The binder covers a mostly helical surface on an HPt domain-containing protein from Mongoliitalea, where leucines and phenylalanines lie among charged and polar side chains.

Target sequence: MPINLNIIDVLAEGDIEFKNELVTALYNSLNEFKERYILGAREHDMAAIQEIRHKVKPSLSLFEMHELTRIVYEGKAILEENGFSPEFRDHLILFRQQVDQAIAYIKPLVEA

Starting minibinder, 63 residues: VSVEKIYELALFLINFGNGPNTEKYFEFLYRLAEEEVEESGDEEDEEILRSFARLFRDYIAAA

The predicted pose of the binder on its target:
Amino acid sequence: MPINLNIIDVLAEGDIEFKNELVTALYNSLNEFKERYILGAREHDMAAIQEIRHKVKPSLSLFEMHELTRIVYEGKAILEENGFSPEFRDHLILFRQQVDQAIAYIKPLVEA
Amino acid sequence: VSVEKIYELALFLINFGNGPNTEKYFEFLYRLAEEEVEESGDEEDEEILRSFARLFRDYIAAA
Repeated sequence: MPINLNIIDVLAEGDIEFKNELVTALYNSLNEFKERYILGAREHDMAAIQEIRHKVKPSLSLFEMHELTRIVYEGKAILEENGFSPEFRDHLILFRQQVDQAIAYIKPLVEA
Repeated sequence: VSVEKIYELALFLINFGNGPNTEKYFEFLYRLAEEEVEESGDEEDEEILRSFARLFRDYIAAA
């Protein structure tokens, strides 16, 4: 399970509008994460990648996105040690796969 | 739910929320955090609440 939504159910307490806003915000956060992370990588912009990583950190933690979190922090280490290297390119493949899985999981909940 | 998670949800909401009730829910989370800190008295939770108070002030000022 790439996303655990339990905190939404606990805090929204049946407020469907609150739940819908939170689910939509998560979808937005994952799309922004993918877009800015990949753009930063293409432009070799370490600051842009650092900024989006910091911005989405609550999303990763709150919704217990453990595999994406692991991959993101592995990429941080690769980037800090080796820069925009073949290893970082390999990381980007894994990142894209995992962020796309998360987006696909949440998208039907937004449309429902 | 811990004060830390309430704060993280508020950050998440302000960063990525664009619904009609975002301000209402942000304020709700802030008040909930206040209550949890008052009950616990935990020093770490008080530090989190101070960060949350700054975020709340900045959000309202940005209107």

All structures and outcomes here are computed, not measured, with each change judged by how a structure prediction rates the interface. Residues belong to the binder unless labelled as the target's.

## Step 1

What follows from threonine in place of Val1, lysine in place of Glu8, leucine in place of Phe16 and phenylalanine in place of Tyr25?

Predicted binding is far weaker, so the starting design remains the current lead. In the first helix, Glu8 hydrogen-bonds to target Ser61; in the second, Tyr25 bonds to the backbone of target Phe18. The variant cannot be placed reliably, leaving the cause uncertain.

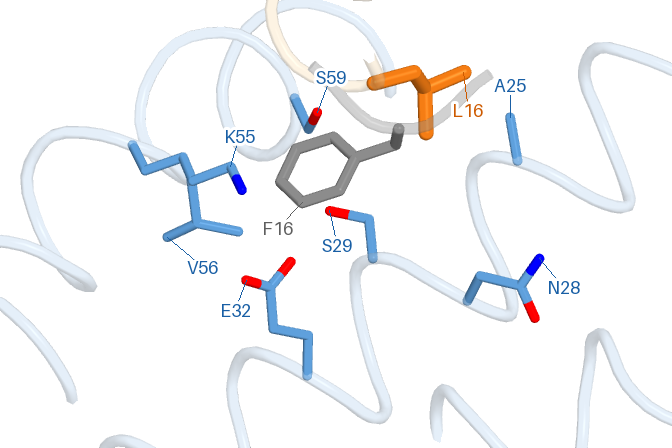
Leucine (orange) in place of Phe16 (gray), with target Ala25, Ser29 and Lys55 (blue). In every panel, a dashed line is a polar contact in that particular model; the discussion ignores those that don't recur across predictions.

## Step 2

How does the design fare with glutamine in place of Leu11, isoleucine in place of Phe12 and valine in place of Thr22?

The modelled interface improves, and this becomes the current lead. Gln11 and Ile12, in the first helix, both reach target Pro58, although position 12 gives up target Leu22 and Leu26. Val22 settles against target Glu21. Any of the three could be responsible.

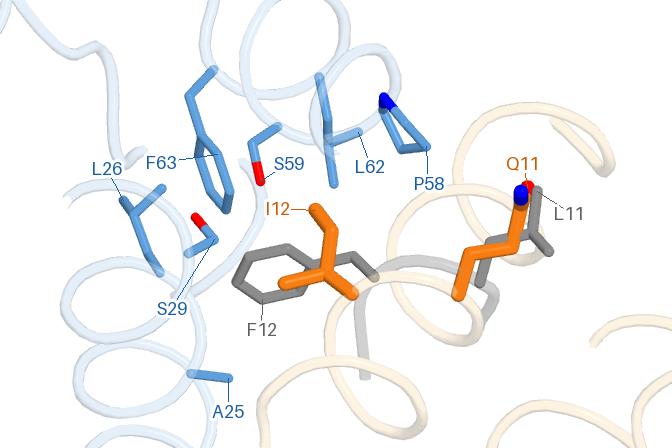
Isoleucine in place of Phe12 and glutamine in place of Leu11, near target Pro58 and Leu62.

## Step 3

What about glutamine in place of Glu8, phenylalanine in place of Leu13, histidine in place of Tyr25 and methionine in place of Leu29?

The combination is computed to be unfavorable and is dropped. Gln8 keeps the bond to target Ser61 but loses target Pro58, while His25 loses target Glu17. Met29 gains target Leu11, so the contacts give no clear explanation.

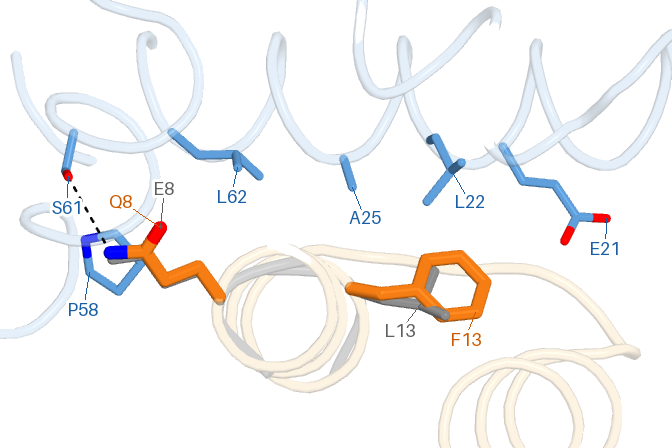
Glutamine in place of Glu8 and phenylalanine in place of Leu13, near target Leu22 and Ser61.

## Step 4

What happens with glutamine in place of Lys5 and alanine in place of Leu9, both in the first helix?

The pair is predicted to boost binding and is kept. Gln5 still rests on target Leu62, while Ala9 only grazes target Leu11, Leu22 and Leu62, the leucine's former partners. Reduced packing does not explain the gain.

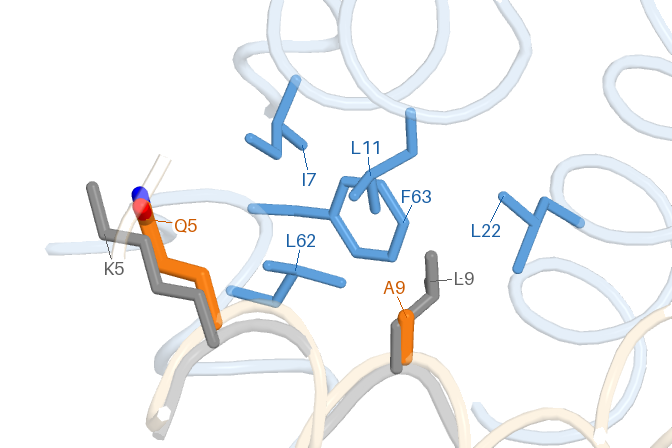
Alanine in place of Leu9 and glutamine in place of Lys5, near target Leu11, Leu22 and Leu62.

## Step 5

What comes of glycine in place of Ala9, glutamine in place of Asn21, leucine in place of Val22 and leucine in place of Phe28?

The modelled interface deteriorates, and the current lead stands. Gln21 gains a hydrogen bond to target Glu17, but position 28 loses target Phe18. Flexible glycine may also loosen the first helix.

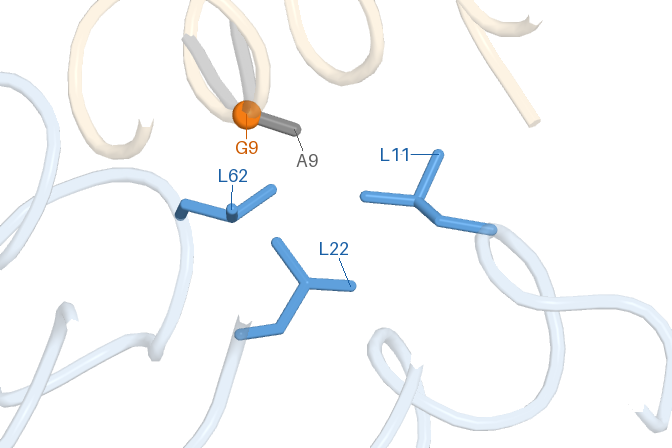
Glycine in place of Ala9, near target Leu11, Leu22 and Leu62.

## Step 6

In the second helix, what is the effect of proline in place of Glu23 and lysine in place of Phe28?

Predicted binding is stronger, and both carry forward. Lys28 still lies against target Phe18, suggesting that its hydrocarbon stem can stand in for a ring. Position 23 has no lasting target contact before or after.

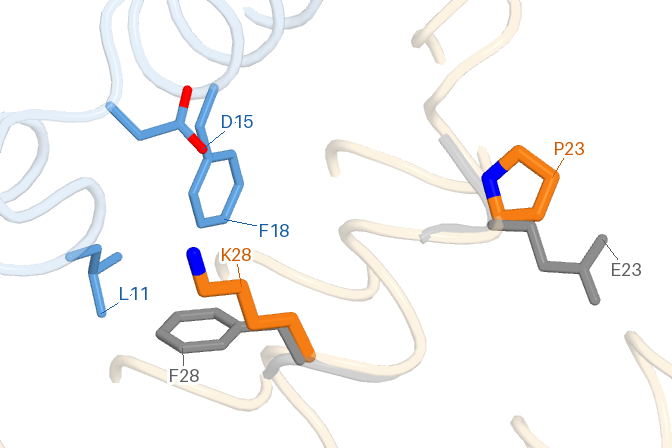
Lysine in place of Phe28 and proline in place of Glu23, with target Asp15 and Phe18.

## Step 7

How about leucine in place of Ile6 and glycine in place of Ile12?

These changes are predicted to diminish binding and are discarded. Position 6 hardly meets the target either way. Ile12, however, nestles among target Ala25, Pro58, Ser59, Leu62 and Phe63, and glycine probably leaves that largely nonpolar patch unfilled.

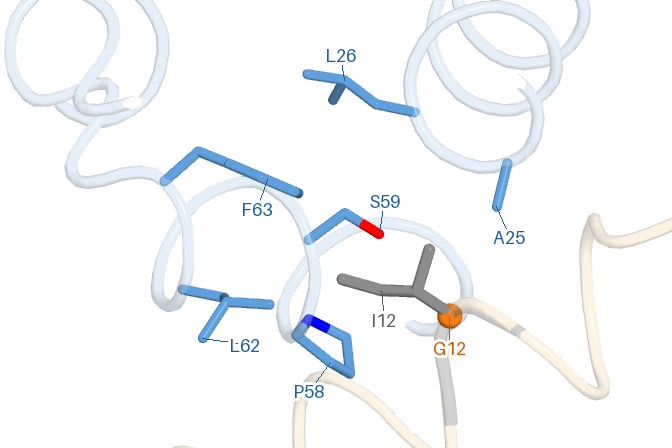
Glycine in place of Ile12, near target Pro58, Leu62 and Phe63.

## Step 8

What results from asparagine in place of Gly17, alanine in place of Tyr25, methionine in place of Leu32 and arginine in place of Glu39?

The set is computed to be favorable and joins the current lead. From the loop between the helices, Asn17 hydrogen-bonds to the side chain and backbone of target Glu21, and Asn21 also bonds to that glutamate. Binder Ala25 retains target Phe18, Met32 reaches target Leu11, and Arg39 stays clear of the interface. The new polar network plausibly contributes, though no change is tested alone.

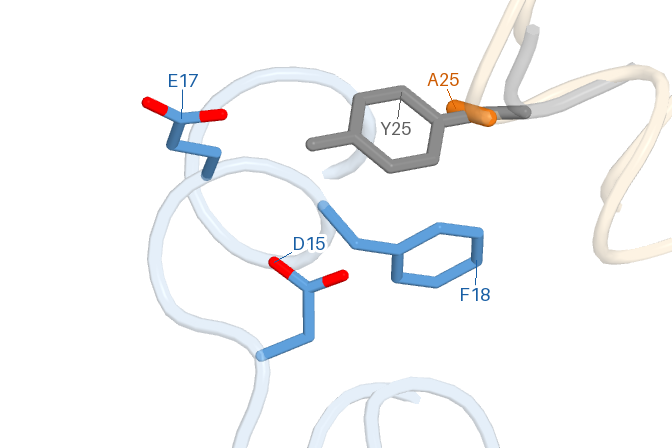
Alanine in place of Tyr25, near target Asp15, Glu17 and Phe18.

## Step 9

What if the binder has lysine in place of Gln5, valine in place of Glu8, arginine in place of Ala9 and isoleucine in place of Leu29?

Predicted binding is much weaker, with no dependable placement, and nothing is kept. Valine cannot reproduce the hydrogen bond from Glu8 to target Ser61, and bulky, charged arginine may fit poorly where Ala9 meets target Leu22.

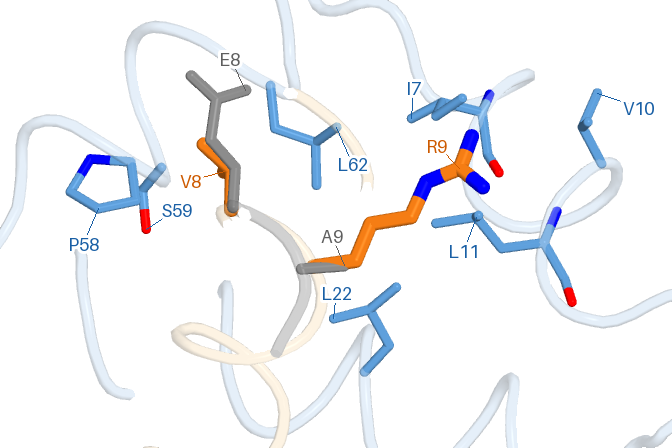
Arginine in place of Ala9 and valine in place of Glu8, overlaid on the earlier pose near target Leu22 and Leu62.

## Step 10

How do methionine in place of Gln5 and arginine in place of Phe16 perform?

The modelled interface deteriorates sharply, so neither stays. Phe16, ending the first helix, spans target Ala25, Asn28, Ser29, Glu32 and Lys55. Arginine keeps only target Glu32, forming a salt bridge, and approaches the like-charged target Arg36. Asn17 also loses its bonds to target Glu21, losses that apparently outweigh Met5 reaching target Ile7.

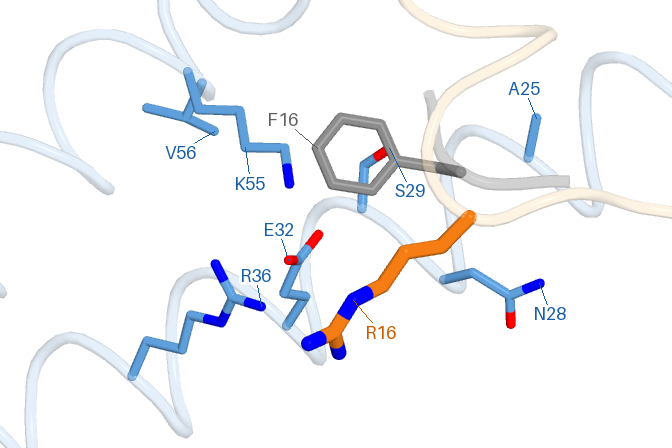
Arginine in place of Phe16, near target Glu32 and Arg36.

## Step 11

And arginine in place of Phe16 alongside isoleucine in place of Leu13?

This pairing is computed to be strongly unfavorable and is set aside. Ile13 trades target Glu21 for target Phe18. Arg16 again pairs with target Glu32, now near target Lys55, suggesting that a salt bridge among positive neighbors poorly replaces the ring.

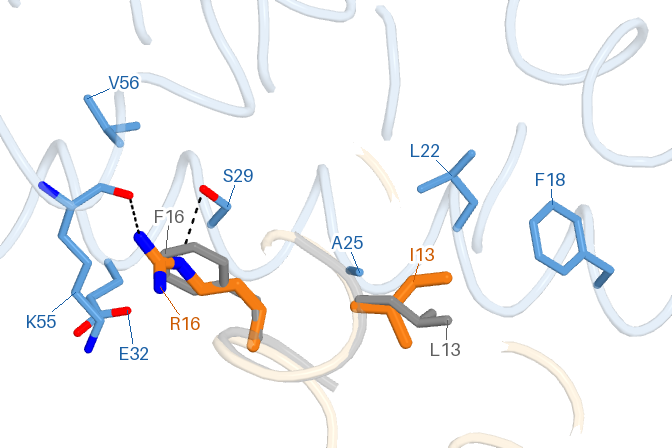
Arginine in place of Phe16 and isoleucine in place of Leu13, near target Phe18, Glu32 and Lys55.

## Step 12

What happens with arginine in place of Glu8, methionine in place of Phe16 and alanine in place of Leu29?

They are predicted to diminish binding greatly, and the current lead holds. Arg8 still bonds to target Ser61, but Met16 misses target Glu32 and Lys55, Ala29 scarcely reaches target Phe18, and Asn17 loses its hydrogen bonds. Thinner packing from both helices is a plausible cause.

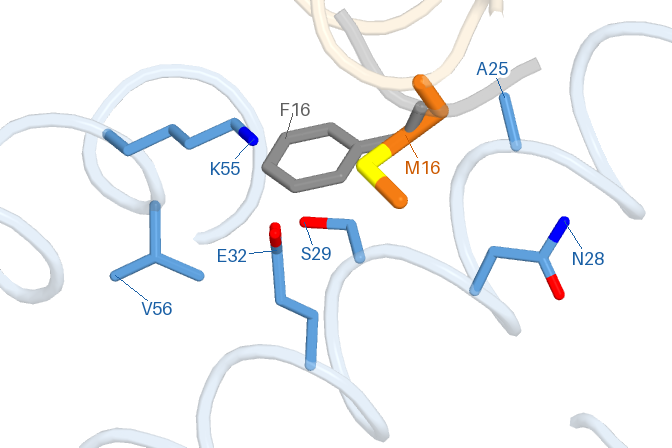
Methionine in place of Phe16, near target Ala25, Asn28 and Ser29.

## Step 13

What is the result of serine in place of Asn17 and lysine in place of Met32?

Predicted binding is weaker, so both are dropped. The shorter serine bonds to the side chain of target Glu21 but misses its backbone, and Asn21 loses its bond too. A new salt bridge from Lys32 to target Glu13 seemingly cannot compensate.

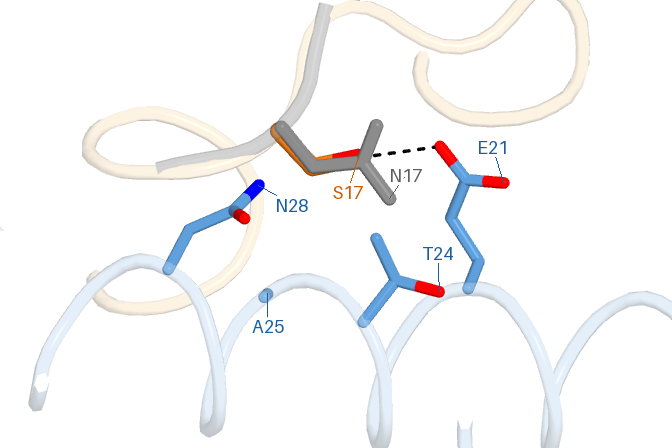
Serine in place of Asn17, near target Glu21 and Ala25.

## Step 14

How about tryptophan in place of Phe16, glutamine in place of Asn17 and valine in place of Ala25?

The trio is computed to be unfavorable and is not retained. Tryptophan preserves the phenylalanine's contacts and adds target Val56, while Val25 adds target Glu21. However, Gln17 misses that glutamate's backbone, and Asn21 and Lys28 each lose a hydrogen bond, which may outweigh the extra packing.

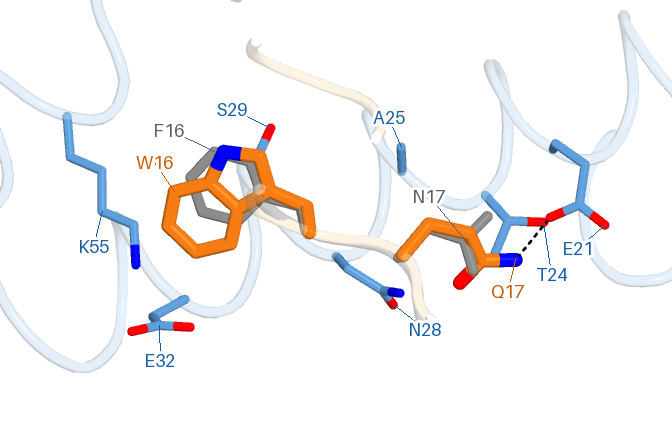
Tryptophan in place of Phe16 and glutamine in place of Asn17, near target Glu21, Ala25 and Lys55.

## Step 15

What follows from glutamate in place of Gln5, leucine in place of Ile12, glycine in place of Asn21 and phenylalanine in place of Lys28?

The modelled interface deteriorates markedly, leaving the current lead unchanged. Leu12 gains target Leu26 but loses target Pro58, Ser59 and Leu62, and Gly21 drops the bond to target Glu21. Phe28 cannot make the lysine's salt bridge to target Asp15 or its bond to the backbone of target Ala12.

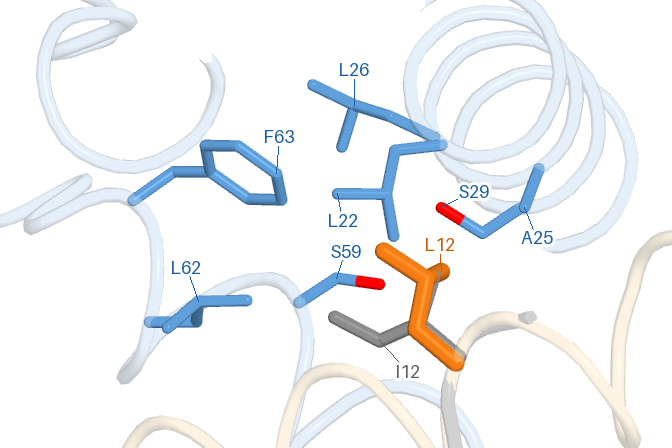
Leucine in place of Ile12, near target Ala25, Leu26 and Phe63.

## Step 16

What do glutamate in place of Asn15 and isoleucine in place of Phe16 do?

Predicted binding is far weaker, and neither is adopted. Glu15 still touches target Lys55, but Ile16 loses target Glu32 and Lys55 and the backbone hydrogen bond with target Asn28. Isoleucine probably covers this patch less well than a flat ring.

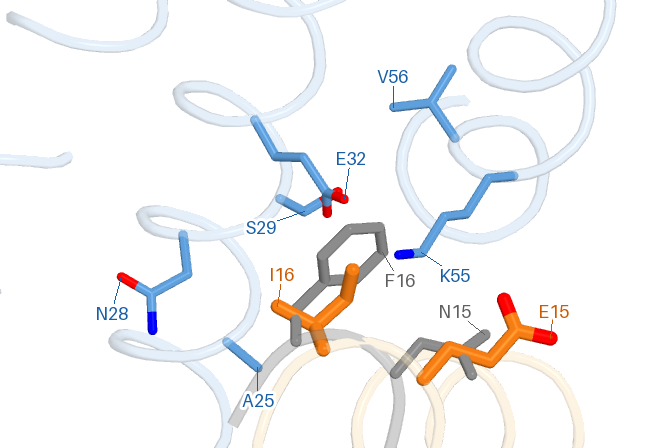
Isoleucine in place of Phe16 and glutamate in place of Asn15, near target Asn28 and Lys55.

## Step 17

What about glutamate in place of Asn15, isoleucine in place of Asn17 and tryptophan in place of Lys28?

The set is computed to be highly unfavorable and is discarded. Its position on the target is uncertain, but isoleucine's side chain cannot hydrogen-bond to target Glu21, and tryptophan offers no charge to target Asp15.

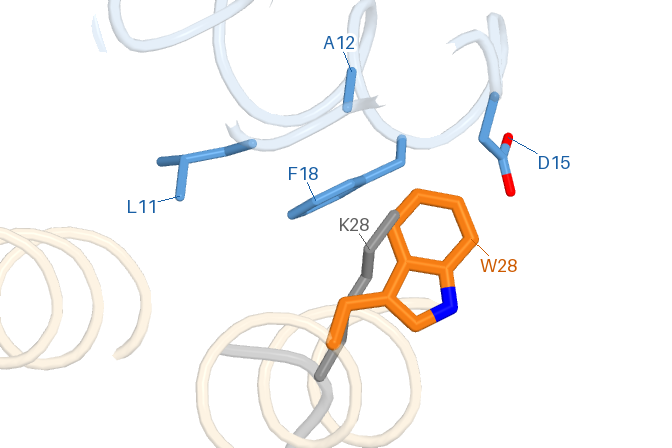
Tryptophan in place of Lys28, with target Ala12, Asp15 and Phe18.

## Step 18

How does the design fare with arginine in place of Glu8, lysine in place of Ala9 and glutamine in place of Phe16?

These are predicted to diminish binding severely and are not kept. No reliable pose emerges. Putting a charge beside target Leu22 and removing the ring at position 16 are both possible causes.

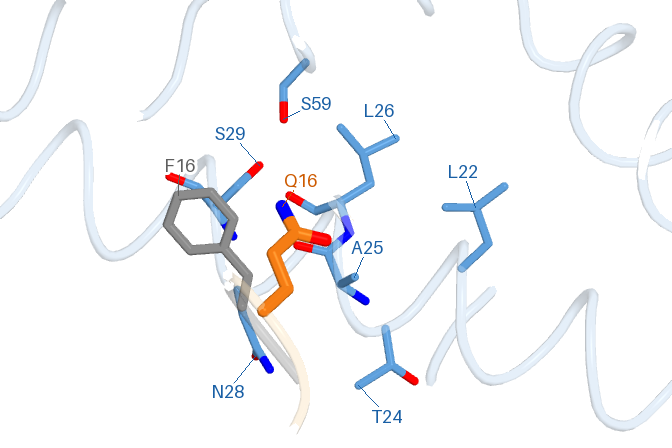
Glutamine in place of Phe16, overlaid on the earlier pose near target Ala25, Asn28 and Ser29.

## What the target wants

The best design comes from step 8, and its confidently modelled interface is computed to be far more favorable than the starting one: VSVEQIYEAAQILINFNNGPNVPKAFEKLYRMAEEEVERSGDEEDEEILRSFARLFRDYIAAA

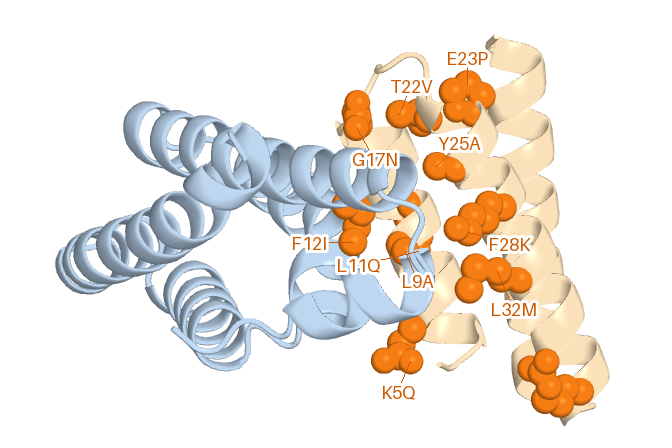
The final complex, with the target pale blue, the binder pale orange and changed side chains as orange spheres.

On the first helix, the predictions favor isoleucine at position 12 against target Pro58, Leu62 and Phe63, and phenylalanine at 16 stretching from target Ala25 to target Lys55. A small alanine at 9 and a glutamate at 8, bonded to target Ser61, accompany them. Further along, they favor asparagines at 17 and 21 around target Glu21, lysine at 28 beside target Asp15, and nonpolar side chains at 25, 29 and 32 over target Phe18 and Leu11.

They disfavor variants that replace Phe16, especially with a nonaromatic residue, put glycine at 9 or 12, put a long positive side chain at 9, or thin the hydrogen bonds to target Glu21. Because every step combines changes, each of these preferences remains an inference.